Side-chain changes in an antibody Fv against a bacterial eL8-family protein

The target was a bacterial ribosomal protein eL8/eL30/eS12/Gadd45 domain-containing protein.

Target sequence: MSSEKNRRTANLLSICIKAGKTVRGFDSAVEAVRDGTACCVLTASDSSEKTVKEVGFYCGKFGIRHFRTELSKFDIGRLCGKETGVVAVTDKGFADGFERIISDGSQ

Starting Fv, with VH and VL each numbered sequentially: VH: QVQLVQSGAEVKKPGASVKVSCKASGYTFLEYVINWMRQAPGQGLEWMGWILPEFNIKTYADKFQGRVTFTLDTSISTAYMELSRLRSDDTAVYYCARMAPELGGSFDYWGQGTLVTVSS VL: DVVMTQSPLSLPVTLGQPASISCRSSQSVVARNGLDALHWYLQKPGQSPQLLIYLVSNRGSGVPDRFSGSGSGTDFTLKISRVEAEDVGVYYCMQGATTEDTFGQGTKLEIK

Modelled complex:
Amino acid sequence: MSSEKNRRTANLLSICIKAGKTVRGFDSAVEAVRDGTACCVLTASDSSEKTVKEVGFYCGKFGIRHFRTELSKFDIGRLCGKETGVVAVTDKGFADGFERIISDGSQ
Amino acid sequence: QVQLVQSGAEVKKPGASVKVSCKASGYTFLEYVINWMRQAPGQGLEWMGWILPEFNIKTYADKFQGRVTFTLDTSISTAYMELSRLRSDDTAVYYCARMAPELGGSFDYWGQGTLVTVSS
Amino acid sequence: DVVMTQSPLSLPVTLGQPASISCRSSQSVVARNGLDALHWYLQKPGQSPQLLIYLVSNRGSGVPDRFSGSGSGTDFTLKISRVEAEDVGVYYCMQGATTEDTFGQGTKLEIK
């Protein structure tokens, strides 16, 4: 992911957090996937392989989009106030936005 | 040079609607949130809501929910605020402003304001 | 709803003298990133507001260093070390920690 994609992802995430449309942390994100409030889940670039696989499993099972970002736990921590490897997005508009930014290189 | 240029003053009757435009230049319009505020004569600033142009994501202040609509024409980098069912206490100067996430969500550039007068 | 309360609402000042404006919030304005999301704007006569101070104490672009901000939690202060004629206008604090941004009532600074 280019540095421009990283900048756009971080900016959108900061707006999403301000709008109150995120939950942070593995347990909270999985809860949001299971109860249908998650529209997508983001994982940090330095999240463990175990974490990424477990997030991918729950998202796949419940039909929720999962995006691996190039943002580190540190980068996300600056936006959320606490270091985390996992953030669930609870608004479809924001989730569609992350998909557009992160997936443009795969199209 | 970042600029927000708003449409001209309007005089409306109670019950009508008004649509104020805010044309952006000097930056990537799609990437920055546009906020809308108003200021009644001799009074302070009141936040009305915001729109993020790239994804058409918007939030309205509770006071204006159901009466205000934010729209876009991205081809001309323009945001619009429409306020319906006008009443005399909607008389105010309406402002658009850009939110800067890098400045803590503060509003770093403001339009010049649009006076809307609602009178019988 | 976060209520922002400014004092004084009217501030007549002699040129060259210091001025101080208080802004108090009804609840903490610490945003999710751990920073106090408290900003100050100046609206000069006949003009739109302009950013003066962001995140409590950072001066906006082109803002003279005679302007300073301080505070934390619920109590914030804007200071002008030496008031100049061009400082006349209405000063607003704003919190951005919640989903609805809210402004203080404004403080009108005038030269007496």

Every structure and every effect on binding below came from computation, not experiment.

The first design changed the starting Fv by VH E54Y, in CDR-H2, where the glutamate formed a salt bridge with target R8 and a backbone hydrogen bond to target R100. Our model suggested that the change hindered recognition. The tyrosine could not be placed reliably, but losing the charge that paired with the arginine was a likely cost.

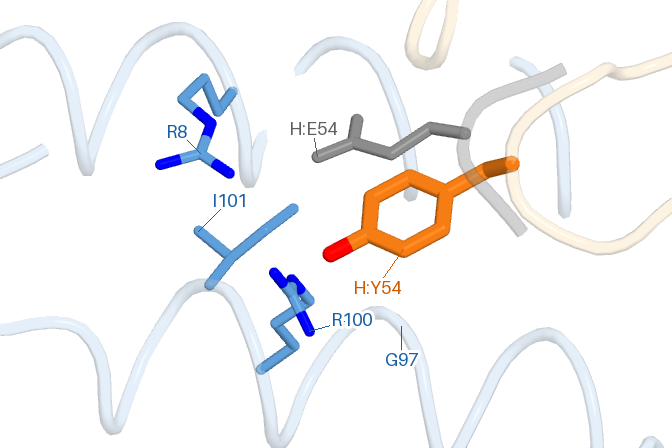
VH E54Y, with the old side chain gray, the new one orange and target R8, G97, R100 and I101 blue. Only one of the repeated predictions is pictured each time, with dashes for its possible hydrogen bonds; some don't hold up in repeat predictions, and the text doesn't count them.

VL R32A, in CDR-L1, removed an arginine that lay against target I17 and shared a backbone hydrogen bond with target G81. Applied to the starting Fv, it was predicted to favor binding, and this design became the current lead. Alanine kept only the hydrogen bond, which needs no side chain. Shedding a flexible, positive group near a basic surface may have helped.

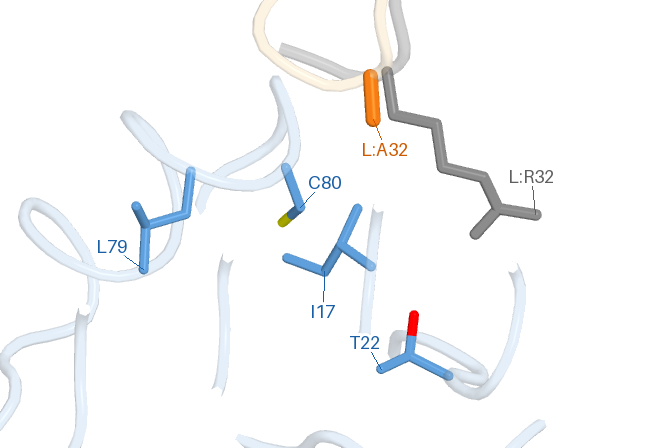
VL R32A with target I17, T22, L79 and C80.

Next door, VL N33E replaced an asparagine resting on target L79. With glutamate in place, the binder was predicted to underperform the current lead. The new side chain only grazed target R78 and L79, and VL T98 lost its backbone hydrogen bond to target K18. The added charge apparently gained no salt bridge to repay these losses.

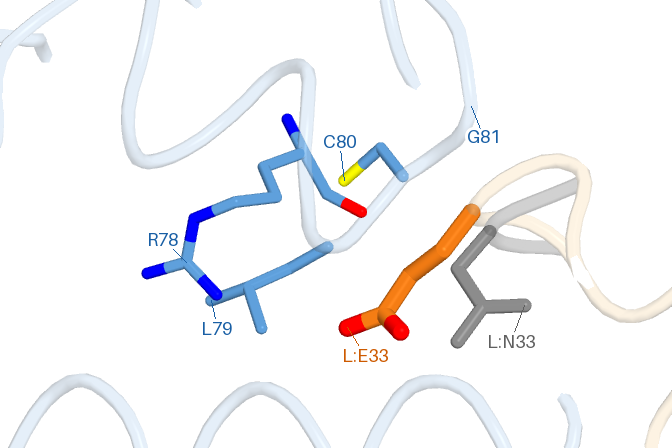
VL N33E with target R78, L79, C80 and G81.

VH L52F put an aromatic ring in CDR-H2, where leucine touched target I15. In our calculations it left binding about unchanged, and it was not kept. Phenylalanine reached target L12 as well as I15, so wider nonpolar contact alone seemed insufficient.

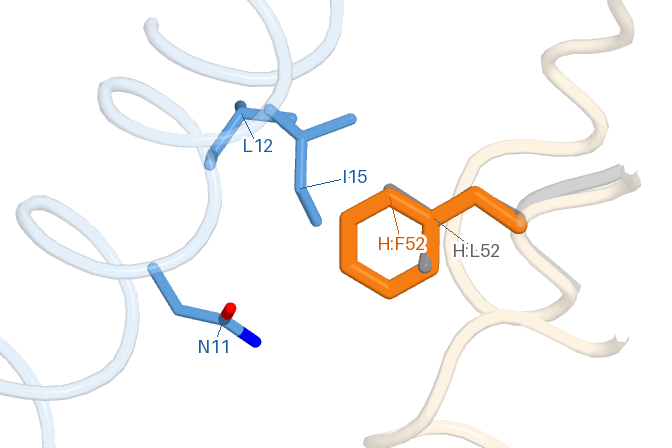
VH L52F with target N11, L12 and I15.

VL V56A trimmed a CDR-L2 valine that had no lasting contact with the target. Judged against the current lead, the modelled hold was neither firmer nor looser, and valine stayed. Alanine made no consistent contact either, as suits a position outside the interface.

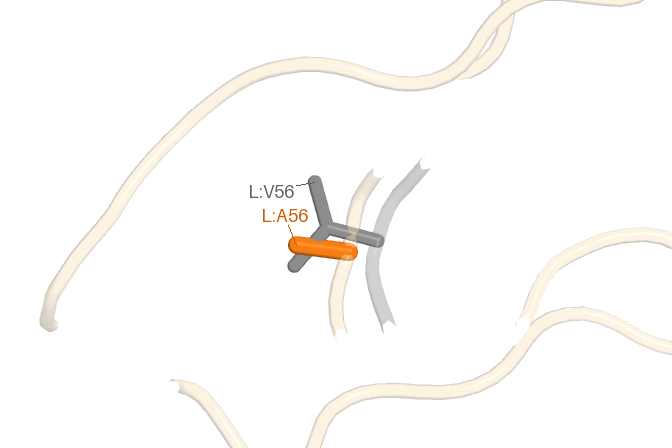
VL V56A, with no target residue near enough to draw.

VH L52Y exchanged the leucine on target I15 for tyrosine. Our model suggested enhanced recognition, and the change was carried forward. Tyrosine covered target L12 and I15, while VH M99 lost contact with target K18. Phenylalanine had touched the same pair, which implicated the hydroxyl group, although the contacts did not show how it helped.

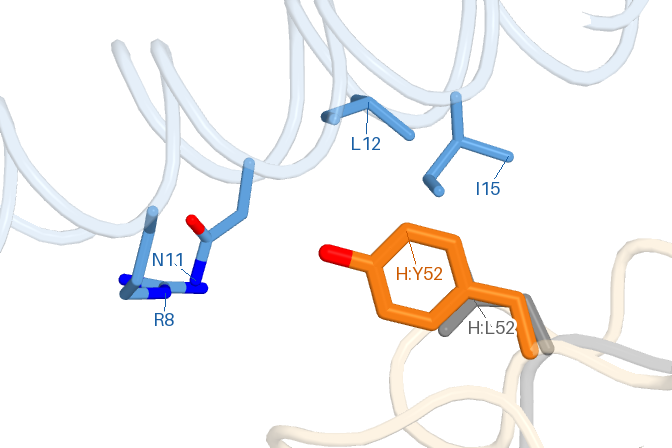
VH L52Y with target R8, N11, L12 and I15.

In CDR-L3, VL T99E replaced a threonine seated against target A19. Applied to the current lead, it was predicted to disfavor binding. Glutamate still met that alanine, but a charged group is costly to strip of water and may have been a poor partner for a methyl side chain.

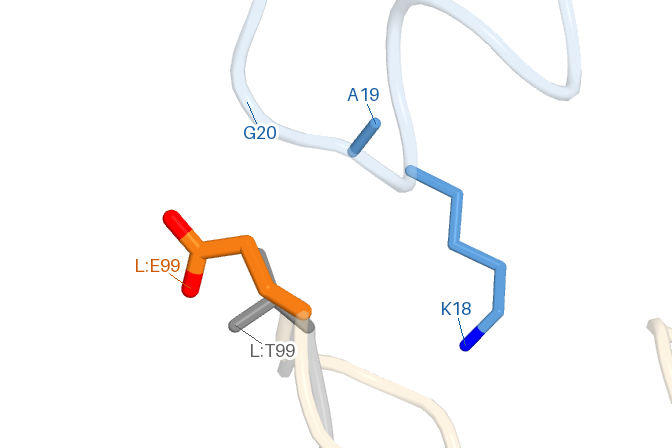
VL T99E with target K18, A19 and G20.

VH Y52N swapped the ring covering target L12 and I15 for a small amide. With it, the modelled binder fell far short of the current lead. Asparagine scarcely reached either residue, and VL T99 traded its packing against target A19 for a hydrogen bond to the backbone of target K18. Lost nonpolar contact was the likely cause.

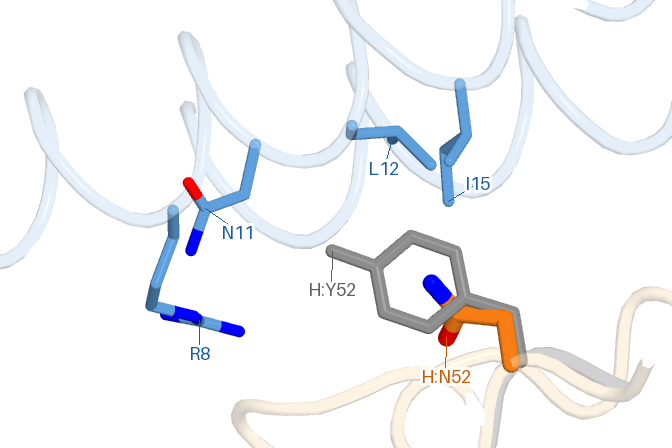
VH Y52N with target R8, N11, L12 and I15.

VH P101L altered a CDR-H3 proline that only brushed target N11. It was predicted to strengthen binding greatly, and it joined VL R32A and VH L52Y in the current lead. Leucine lay against target N11, S14 and I15, on neighboring turns of a helix. It probably filled space that proline could not reach, and it may also have freed the loop backbone.

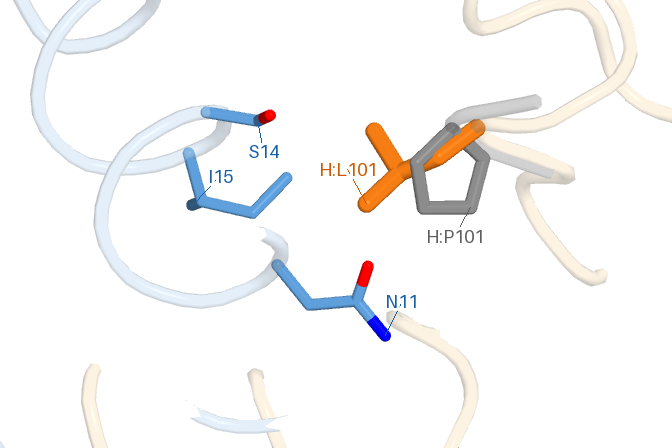
VH P101L with target N11, S14 and I15.

VH W50L reduced a CDR-H2 tryptophan that touched target I15. The variant's computed hold was about as firm as the current lead's, and tryptophan was retained. Leucine only skimmed target I15 and K18, but new contacts may have compensated: VH Y52 met target N11, VH E54 packed against target R8, and VL T99 hydrogen-bonded to the backbone of target K18.

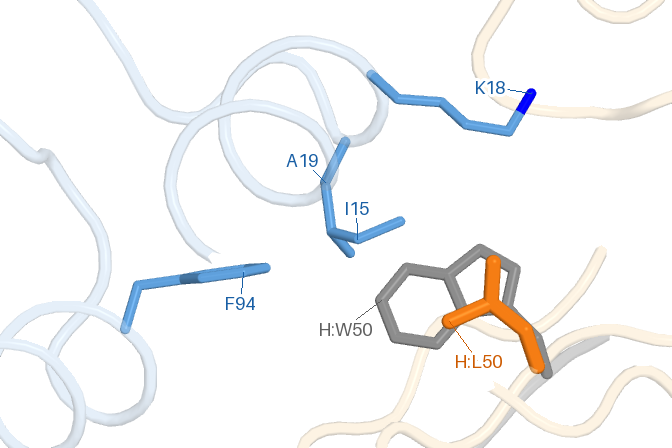
VH W50L with target I15, K18, A19 and F94.

VH M99S shortened a CDR-H3 methionine that now rested on target I15. Our model suggested that this hindered recognition. Serine found no steady partner, and packing was lost between VH E31 and target R7, VH L101 and target S14, and VL N33 and target L79. Methionine may therefore have helped seat the wider interface.

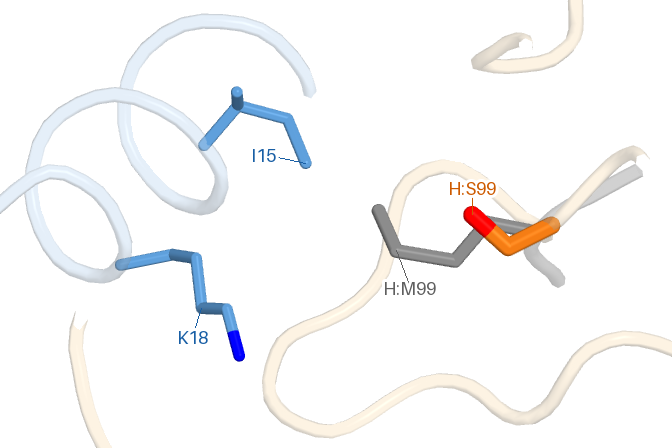
VH M99S with target I15 and K18.

VH Y52A cut the tyrosine over target L12 and I15 back to a methyl group. Applied to the current lead, it was predicted to disfavor binding strongly. Alanine touched only target I15. Although VH W50 gained contact with target A19, VH E54 lost its hydrogen bond to target R100 and VH L101 left target N11, suggesting that the ring also supported its neighbors.

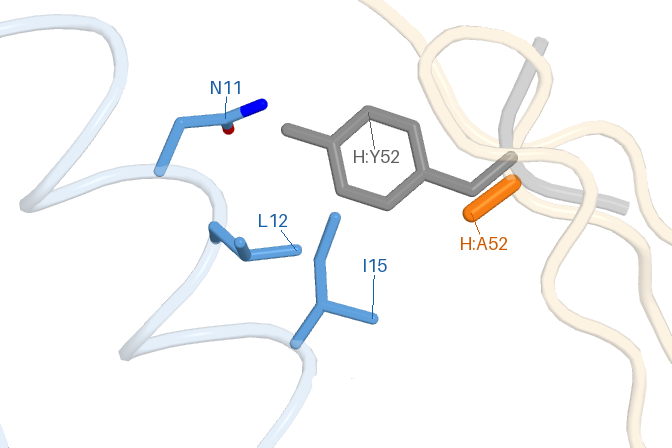
VH Y52A with target N11, L12 and I15.

VH L101N put a polar side chain of similar size where leucine spanned target N11, S14 and I15. With asparagine in place, the binder was expected to underperform the current lead. A hydrogen bond to target N11 replaced the packing and was apparently worth less, perhaps because water could already satisfy both amides.

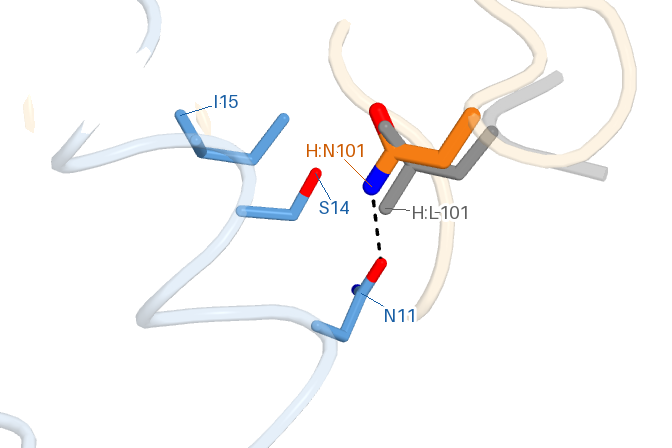
VH L101N with target N11, S14 and I15.

VH M99W enlarged the methionine on target I15. In our calculations the change weakened binding. Tryptophan kept that contact, but VH L101 lost its own with the same isoleucine, which suggested crowding. Taken with the serine result, this pointed to a flexible, medium-sized nonpolar residue as the better fit.

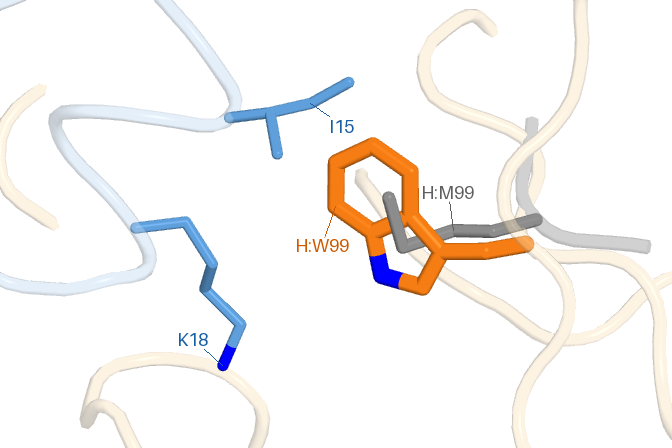
VH M99W with target I15 and K18.

VH I57Y replaced a CDR-H2 isoleucine lying against target G93 and F94. Judged against the current lead, the predicted hold was looser. Tyrosine kept both contacts and added packing and a hydrogen bond with target D91, while VH E31 stopped packing against target R7. These contacts did not readily explain the decline.

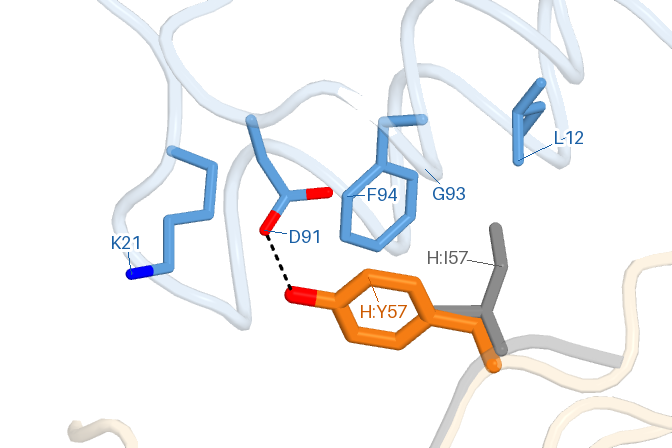
VH I57Y with target L12, K21, D91, G93 and F94.

VL G96Y added a side chain in CDR-L3, where glycine made a backbone hydrogen bond to target K18. Our model suggested essentially no effect on recognition, and glycine stayed. Tyrosine leaned on the lysine in place of that bond, and VH L101 lost contact with target S14, so gains and losses may have cancelled.

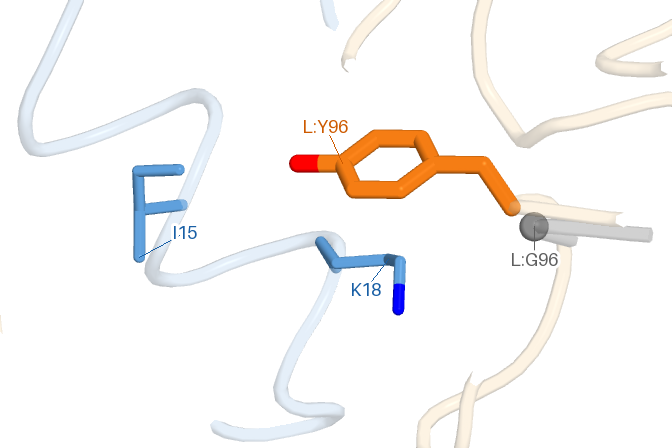
VL G96Y with target I15 and K18.

VH Y52N was then made with VH L101 present, again removing the ring from target L12 and I15. Applied to this lead, it was predicted to disfavor binding. Asparagine hardly met either residue, and no contacts shifted elsewhere. The penalty was less severe than before, possibly because VH L101 now held the same helix.

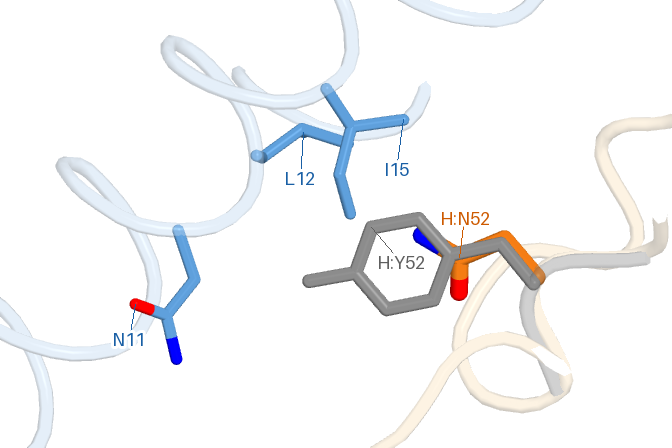
VH Y52N with target N11, L12 and I15.

VL T99F put a large nonpolar ring in place of the threonine on target A19. With it, the modelled binder underperformed the current lead. Phenylalanine made only glancing contact with target K18 and A19, and VH L101 lost its packing against target S14. Since glutamate had also fared worse, the site seemed to suit a compact side chain.

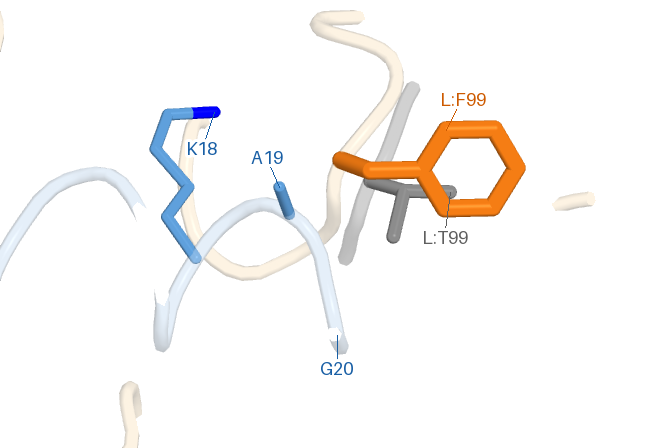
VL T99F with target K18, A19 and G20.

The best design overall carried VL R32A, VH L52Y and VH P101L. It was predicted to bind far better than the starting Fv, and its interface was modelled with confidence.

Its sequence was: VH: QVQLVQSGAEVKKPGASVKVSCKASGYTFLEYVINWMRQAPGQGLEWMGWIYPEFNIKTYADKFQGRVTFTLDTSISTAYMELSRLRSDDTAVYYCARMALELGGSFDYWGQGTLVTVSS VL: DVVMTQSPLSLPVTLGQPASISCRSSQSVVAANGLDALHWYLQKPGQSPQLLIYLVSNRGSGVPDRFSGSGSGTDFTLKISRVEAEDVGVYYCMQGATTEDTFGQGTKLEIK

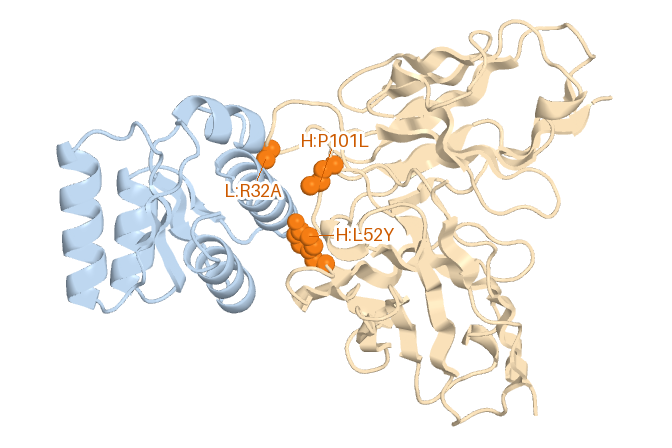
The whole final complex, with the target pale blue, the binder pale orange and the side chains changed from the start as orange spheres.

The predictions favored a binder that covered the target helix bearing N11, L12, S14 and I15. Of the residues tried, tyrosine did this best at VH 52, leucine at VH 101 and methionine at VH 99, while VH 50 accepted either tryptophan or leucine. Around that patch, the predictions favored glutamate at VH 54 opposite target R8, isoleucine at VH 57 against target G93 and F94, and compact residues in VL: A32 by target G81, N33 on target L79 and T99 on target A19.

Other contacts persisted but were never tested by a change. VH F55 lay against target L12, G97, R100 and I101, VH V33 touched target I15, and salt bridges joined VH E31 to target R7 and VL D101 to target K18.

The predictions argued against small residues at VH 52, small polar ones at VH 99 and VH 101, and glutamate at VL 33 or VL 99, where it found no salt bridge. They also disfavored the aromatic rings tried at VH 54, VH 57, VH 99 and VL 99, even where a ring added contacts.